Designing a nanobody against L-rhamnose mutarotase

The target, L-rhamnose mutarotase from Actinomycetes: MRIALHTRVRADRVDAYEQAHREVPAELTRAIRAAGCTSWTIWRSGTELFHLLECEDYASLLAALEKLPVNMAWQARMAELLDVVHDYSDEGADAGLPVVWQL

The starting nanobody: QVQLVESGGGSVQAGGSLRLSCAASGNVLSIFLLGWFRQAPGKEREGVAALLRGGERTYYADSVKGRFTVSLDNAKNTVYLQMNSLKPEDTALYYCAAGVFIILARSLSRKSYRYWGQGTQVTVSA

Predicted starting complex, target first:
């Protein structure tokens, strides 16, 4: 299944965000793949971040990652860099963006 | 696992104040987003206020801005909701919630919160 997400990086943390993603821990990458995620791409436009994930079961992926210390450390790192989107509906968060058209 | 227990609800006249508390226990280091939601009878649960742990950021629904304040005592793992200038339309069951994935979070989206308390009733009479 494909999941599209929209997130935001803090305006003064763009370079730090990109540097952090050059250093994604191998343990985290292995856990993501082991949970059935075959692809995760993040695009940036200014401070806006767009994700496309391909995984077997998105809820199972999140449940597997939640328990891992390496994931908790990664979330702590990201908490210093991300700007949580305010007043958005469920669209683009955990629930993902709605599909408008698919070839 | 994370457990959340709310307290501090009660009855108050319009214009009054209440402070809600929510004690977190269990794997509290996994919590990156703390939120307050409320549900009036016959309505859906709606986001009221949220706090990003470690980032000093707070978020409020437009209907409560300037009246409600969310805060966190890290030493006690307790989040508070100070509610001032209460109105009858603030009457609801108030829930504490915790999110564990900052990379997927929206401040007042129910889907951003993994763990929920049982709720504490707030009643505001005219």
């Amino acid at each position: 299944m494909r999941i599209a997400l929209h997130t935001r990086v803090r305006a003064d943390r763009v370079d730090a965000y990109e540097q952090a993603h050059r250093e994604v821990p191998a343990e985290l990458t292995r856990a993501i793949r082991a949970a059935g995620c075959t692809s995760w791409t993040i695009w940036r436009s200014g401070t806006e971040l767009f994700h496309l994930l391909e995984c077997e079961d998105y809820a199972s992926l999140l449940a597997a990652l939640e328990k891992l210390p390496v994931n908790m450390a990664w979330q702590a790192r990201m908490a210093e860099l991300l700007d949580v989107v305010h007043d958005y509906s469920d669209e683009g968060a955990d629930a993902g963006l709605p599909v408008v058209w698919q070839l | 696992q994370v457990q959340l227990v709310e307290s501090g609800g009660g009855s108050v006249q319009a214009g009054g104040s209440l402070r809600l508390s929510c004690a977190a226990s269990g794997n509290v280091l996994s919590i990156f987003l703390l939120g307050w939601f409320r549900q009036a009878p016959g309505k859906e649960r709606e986001g009221v206020a949220a706090l990003l742990r470690g980032g000093e950021r707070t978020y409020y629904a437009d209907s409560v801005k300037g009246r409600f304040t969310v805060s966190l005592d890290n030493a006690k793992n307790t989040v508070y909701l100070q509610m001032n200038s209460l109105k009858p339309e603030d009457t609801a069951l108030y829930y504490c919630a915790a999110g564990v994935f900052i990379i997927l979070a929206r401040s007042l989206s129910r889907k951003s919160y993994r763990y929920w308390g049982q709720g504490t009733q707030v009643t505001v009479s005219a």

The site spans a helical face of the target, including L62, E66 and Q75, nearby strand residues such as L5 and W40, and a long loop that includes L82 to D94. The nanobody binder meets it mainly through CDR3. Numbering is sequential along each chain, not by an antibody scheme. All structures and outcomes here are computed predictions, and none comes from an assay.

Problem. In the starting binder's CDR1, what does F to N at position 32 do?

Solution. It brings a large predicted loss. F32 lies against target Q75, A76 and A79, whereas the variant cannot be placed reliably, so its contacts are unknown. A polar amide may suit this helical surface poorly.

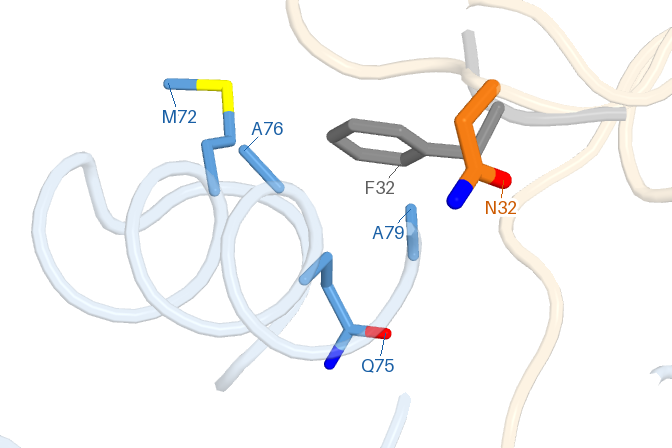
F to N at position 32, overlaid on the earlier pose near target Q75, A76 and A79, with the old side chain gray, the new one orange and target residues blue. Throughout, dashed lines are the polar contacts of just the one model drawn; the discussion ignores those that don't recur across predictions.

Problem. How do G to A at position 99 and I to W at position 103, both in CDR3, fare?

Solution. The pair is expected to help and becomes the best design so far. Position 99 makes no lasting target contact either way. I103 touches target W40, Q75, M78 and L82; W103 keeps the first two, reaches L5, L62 and L65, and hydrogen-bonds to Y58. The indole plausibly fills this hydrophobic pocket better, though neither mutation is tested alone.

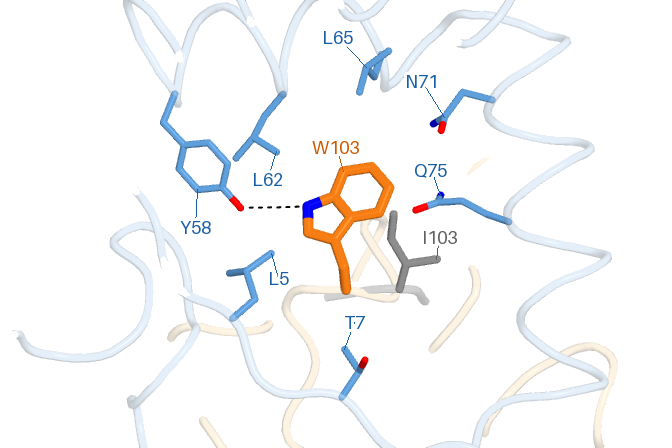
I to W at position 103, with target L5, Y58, L62 and L65.

Problem. Building on that, what follows from I to P at position 102 and R to N at position 106?

Solution. The model makes this variant far less likely to bind. Proline, which has no backbone NH, loses the hydrogen bond to target Q75 and retains only the L82 contact. N106 trades arginine's contacts with target H6, V85 and E91 for a bond to the S89 backbone. Either CDR3 mutation could be responsible.

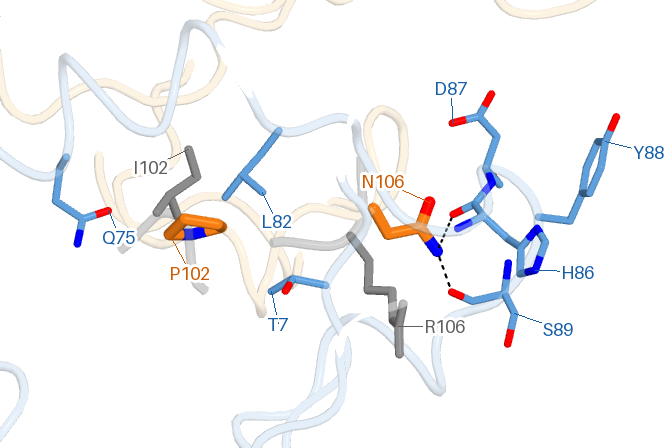
I to P at position 102 and R to N at position 106, near target Q75, L82 and S89.

Problem. What about R to E at position 110 in CDR3?

Solution. The mutation is predicted to be harmful. R110 forms a salt bridge with target D90, while E110 makes no stable contact, probably because the two acids repel.

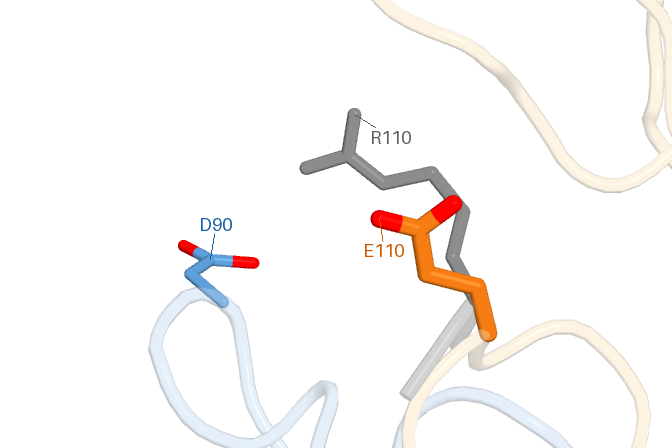
R to E at position 110, beside target D90.

Problem. How does F to V at position 32 compare with the best design so far?

Solution. It gives a large predicted gain and is carried forward. In the W103 background, F32 no longer rests steadily on the target, but V32 settles against target Q75, and binder A105 gains contact with target V84. A compact nonpolar side chain seems to fit better here.

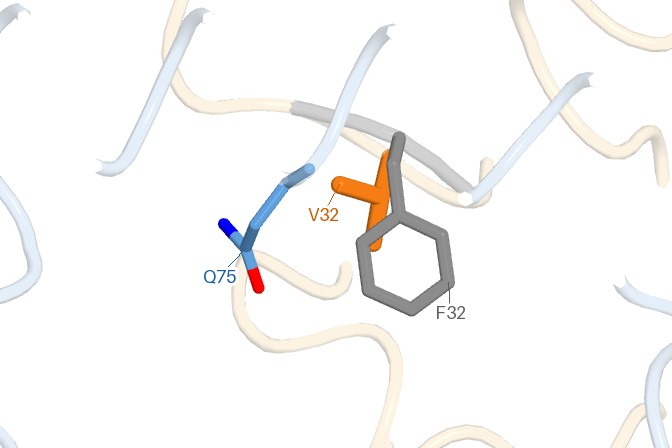
F to V at position 32, beside target Q75.

Problem. What happens in CDR1 with L to W at position 29 and V to T at position 32?

Solution. Together they are expected to hurt. W29 lies against target M72, which leucine only grazes, and T32 still meets target Q75. Contacts with target Y88 and E91 disappear elsewhere, but the local contacts do not explain the result.

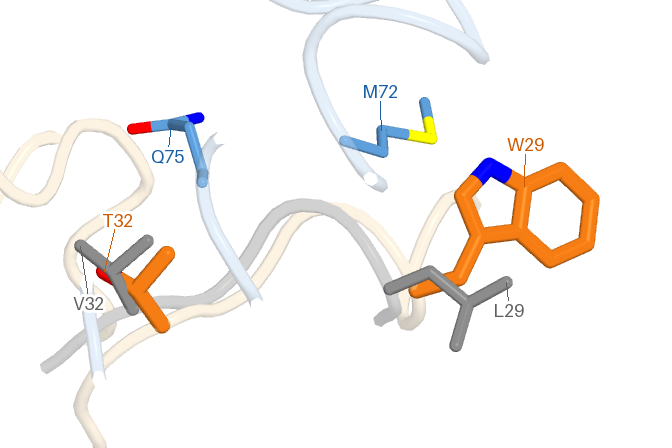
L to W at position 29 and V to T at position 32, with target M72 and Q75.

Problem. What is the effect of R to Y at position 106 with S to R at position 112?

Solution. A large loss is predicted. Y106 stays against target V85 but forfeits arginine's salt bridge to D87 and hydrogen bond to the E91 backbone. R112 turns a glancing contact with target A93 into a close, hydrogen-bonded one. Losing the charge at 106 is a plausible but unproven cause.

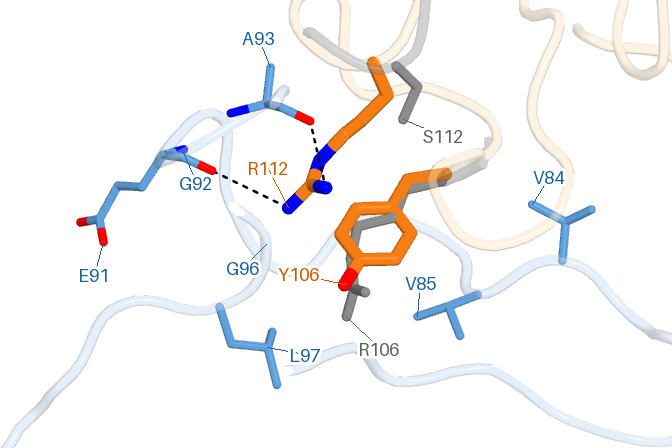
R to Y at position 106 and S to R at position 112, near target V85, E91 and A93.

Problem. In CDR3, how do L to E at position 104 and L to F at position 108 perform?

Solution. By the model, this variant is more likely to bind, and both mutations are kept. Position 104 exchanges contacts with target L62 and A93 for a hydrogen bond to Y58 and contact with A95. F108 preserves leucine's contacts with target H86 and Y88 and its backbone pairing with D87. Binder R110 and K111 also add contacts with target D90. The new polar bonds may contribute, but the credit cannot be divided.

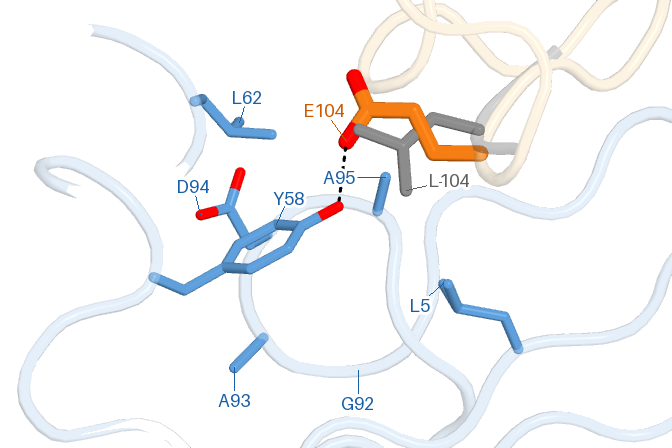
L to E at position 104, with target Y58, L62, A93 and A95.

Problem. What comes of S to G at position 107 with F to L at position 108?

Solution. The outcome is a predicted loss. S107 hydrogen-bonds to target V85, H86 and D87, while glycine only brushes V84 and V85. L108 loses its hold on target H86, D87 and Y88. Since leucine makes those contacts in earlier designs, flexible glycine may be loosening the whole segment.

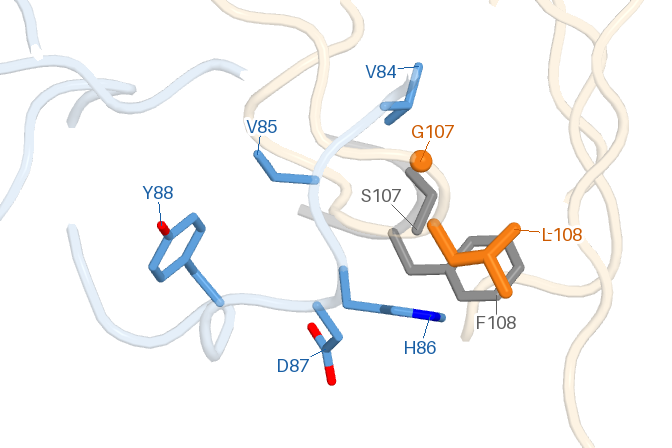
S to G at position 107 and F to L at position 108, along target V84 to Y88.

Problem. How does V to T at position 32 do alongside K to N at position 111?

Solution. This combination is predicted to be harmful. T32 keeps the contact with target Q75. In CDR3, N111 gives up lysine's hydrogen bonds to target D90 and G92 and touches only D94. A long, positive side chain probably suits this acidic loop better, although threonine could also contribute.

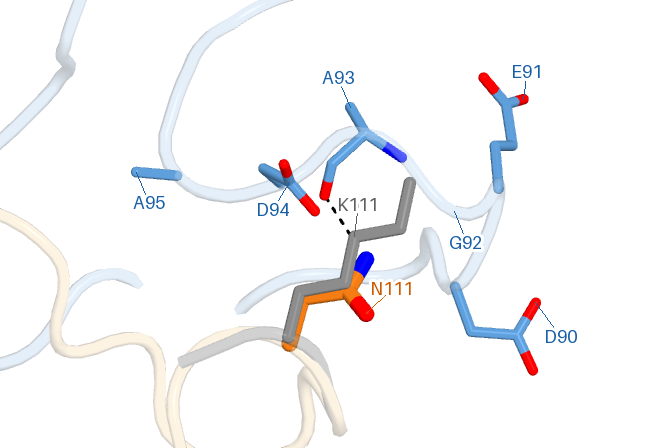
K to N at position 111, with target D90, G92 and D94.

Problem. What results from R to A at position 57 in CDR2 and S to Y at position 107?

Solution. Binding becomes less likely, by the model. A57 removes a positive charge near target R10 but also the salt bridge to D83. Y107 lies along target V84 to H86 and keeps the backbone pairing with V85, yet loses serine's bonds to H86 and D87. Either sacrifice could matter.

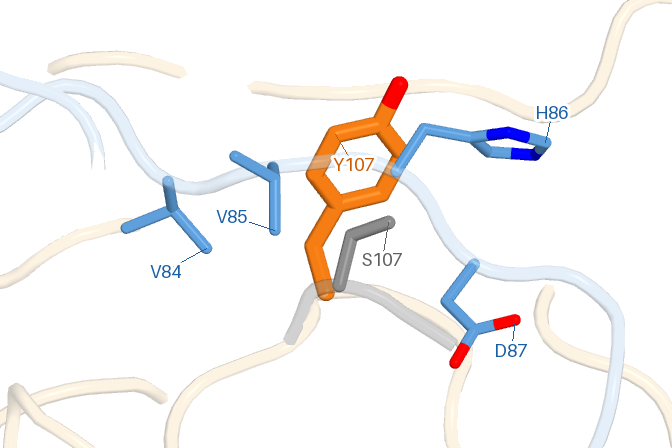
S to Y at position 107, along target V84 to D87.

Problem. What does F to L at position 101 in CDR3 do?

Solution. It is expected to hurt greatly. F101 spans target L62 and E66, whereas leucine reaches only L62, and a new salt bridge from binder R114 to target E66 does not compensate. The broad ring appears to cover this helix better.

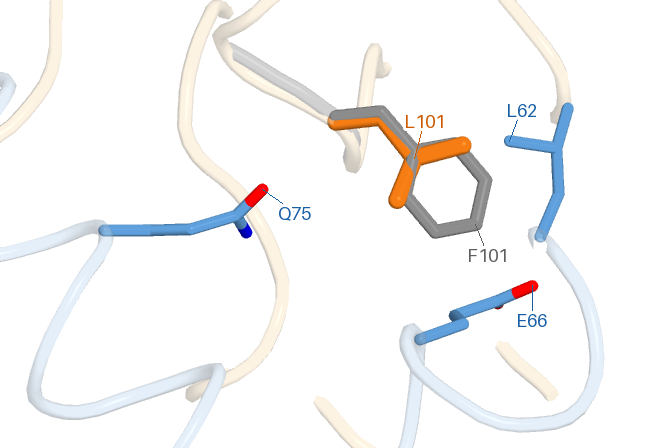
F to L at position 101, with target L62 and E66.

Problem. How does L to P at position 29 fare?

Solution. It is predicted to be harmless but no real improvement, so leucine stays. Both residues merely skim target M72, suggesting that little depends on this contact.

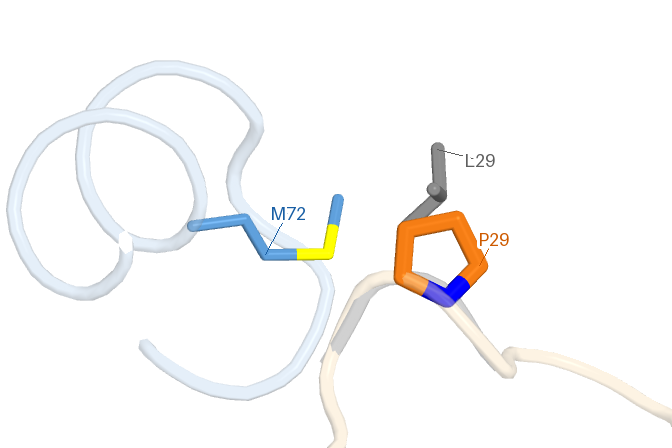
L to P at position 29, near target M72.

Problem. What about L to F at position 52 in CDR2 with R to F at position 110?

Solution. The model predicts a loss. F52 adds target D83 to leucine's contacts with A79 and V84. F110 still touches target D90 but lacks the salt bridge and backbone hydrogen bond. This agrees with E110 in suggesting a preference for positive charge, though F52 may share the blame.

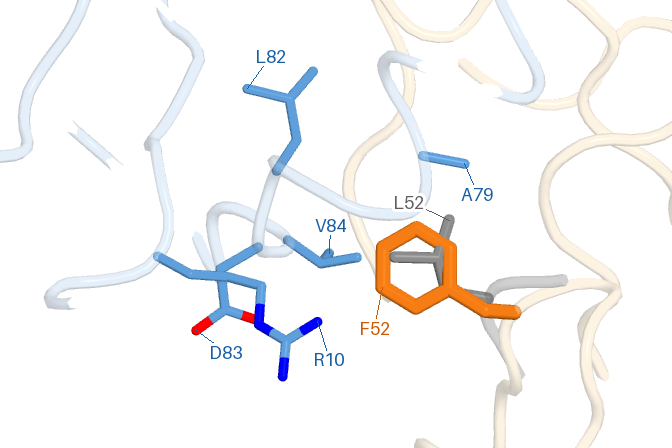
L to F at position 52, with target A79, D83 and V84.

Problem. What follows from F to Y at position 101 with S to Y at position 107?

Solution. The two are expected to hurt. Y101 keeps the ring contacts with target L62 and E66 and adds hydrogen bonds to both. Y107 again loses the bonds to target H86 and D87. That recurring loss points toward position 107, but Y101 is untested alone.

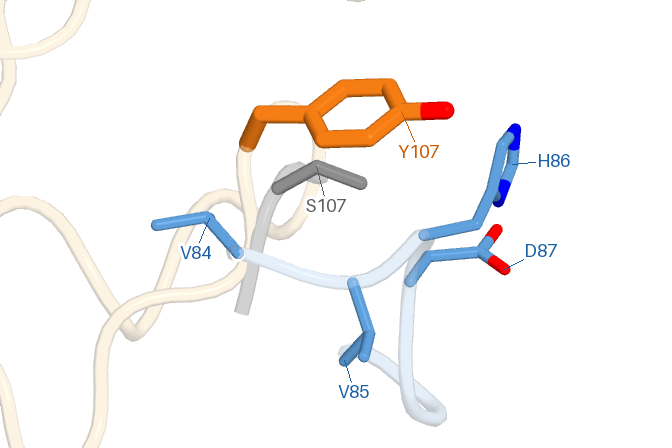
S to Y at position 107, beside target V85, H86 and D87.

Problem. What is the effect of I to S at position 102?

Solution. It causes a large predicted loss. Serine retains the backbone bond to target Q75, adds another hydrogen bond there and touches M78, but gives up isoleucine's packing against Q75, A79 and L82. Neighboring binder V100 and W103 also lose their Q75 contacts. Nonpolar bulk seems more valuable here than an extra hydrogen bond.

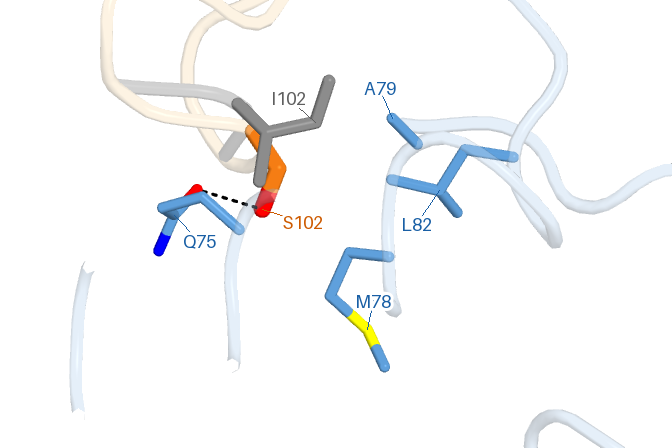
I to S at position 102, with target Q75, M78, A79 and L82.

The best design overall carries V32, A99, W103, E104 and F108, and is predicted to be far more likely to bind than the start.

Its sequence: QVQLVESGGGSVQAGGSLRLSCAASGNVLSIVLLGWFRQAPGKEREGVAALLRGGERTYYADSVKGRFTVSLDNAKNTVYLQMNSLKPEDTALYYCAAAVFIWEARSFSRKSYRYWGQGTQVTVSA

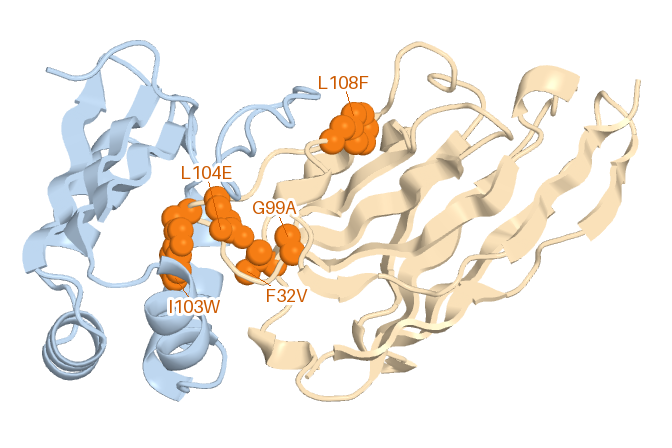
The whole final complex, with the target pale blue, the binder pale orange and side chains that differ from the start as orange spheres.

Against the target's helices, the predictions favor compact, nonpolar valine at binder position 32, an aromatic ring at 101 and a branched hydrophobic residue at 102. They also favor W103 in the pocket by target L5, W40 and L62, and E104 bonding to target Y58, although each arrives with a partner mutation.

Along the target's loop, they favor small, hydrogen-bonding S107, F108 against target H86 and Y88, and positive side chains at 57, 106, 110 and 111 facing target D83, D87, D90 and D94. Among these, only position 110 is tested alone.

They argue against asparagine at 32, leucine at 101, serine at 102 and glutamate at 110, and, less certainly, against threonine at 32, proline at 102, glycine or tyrosine at 107 and removal of the positive charges that face the loop.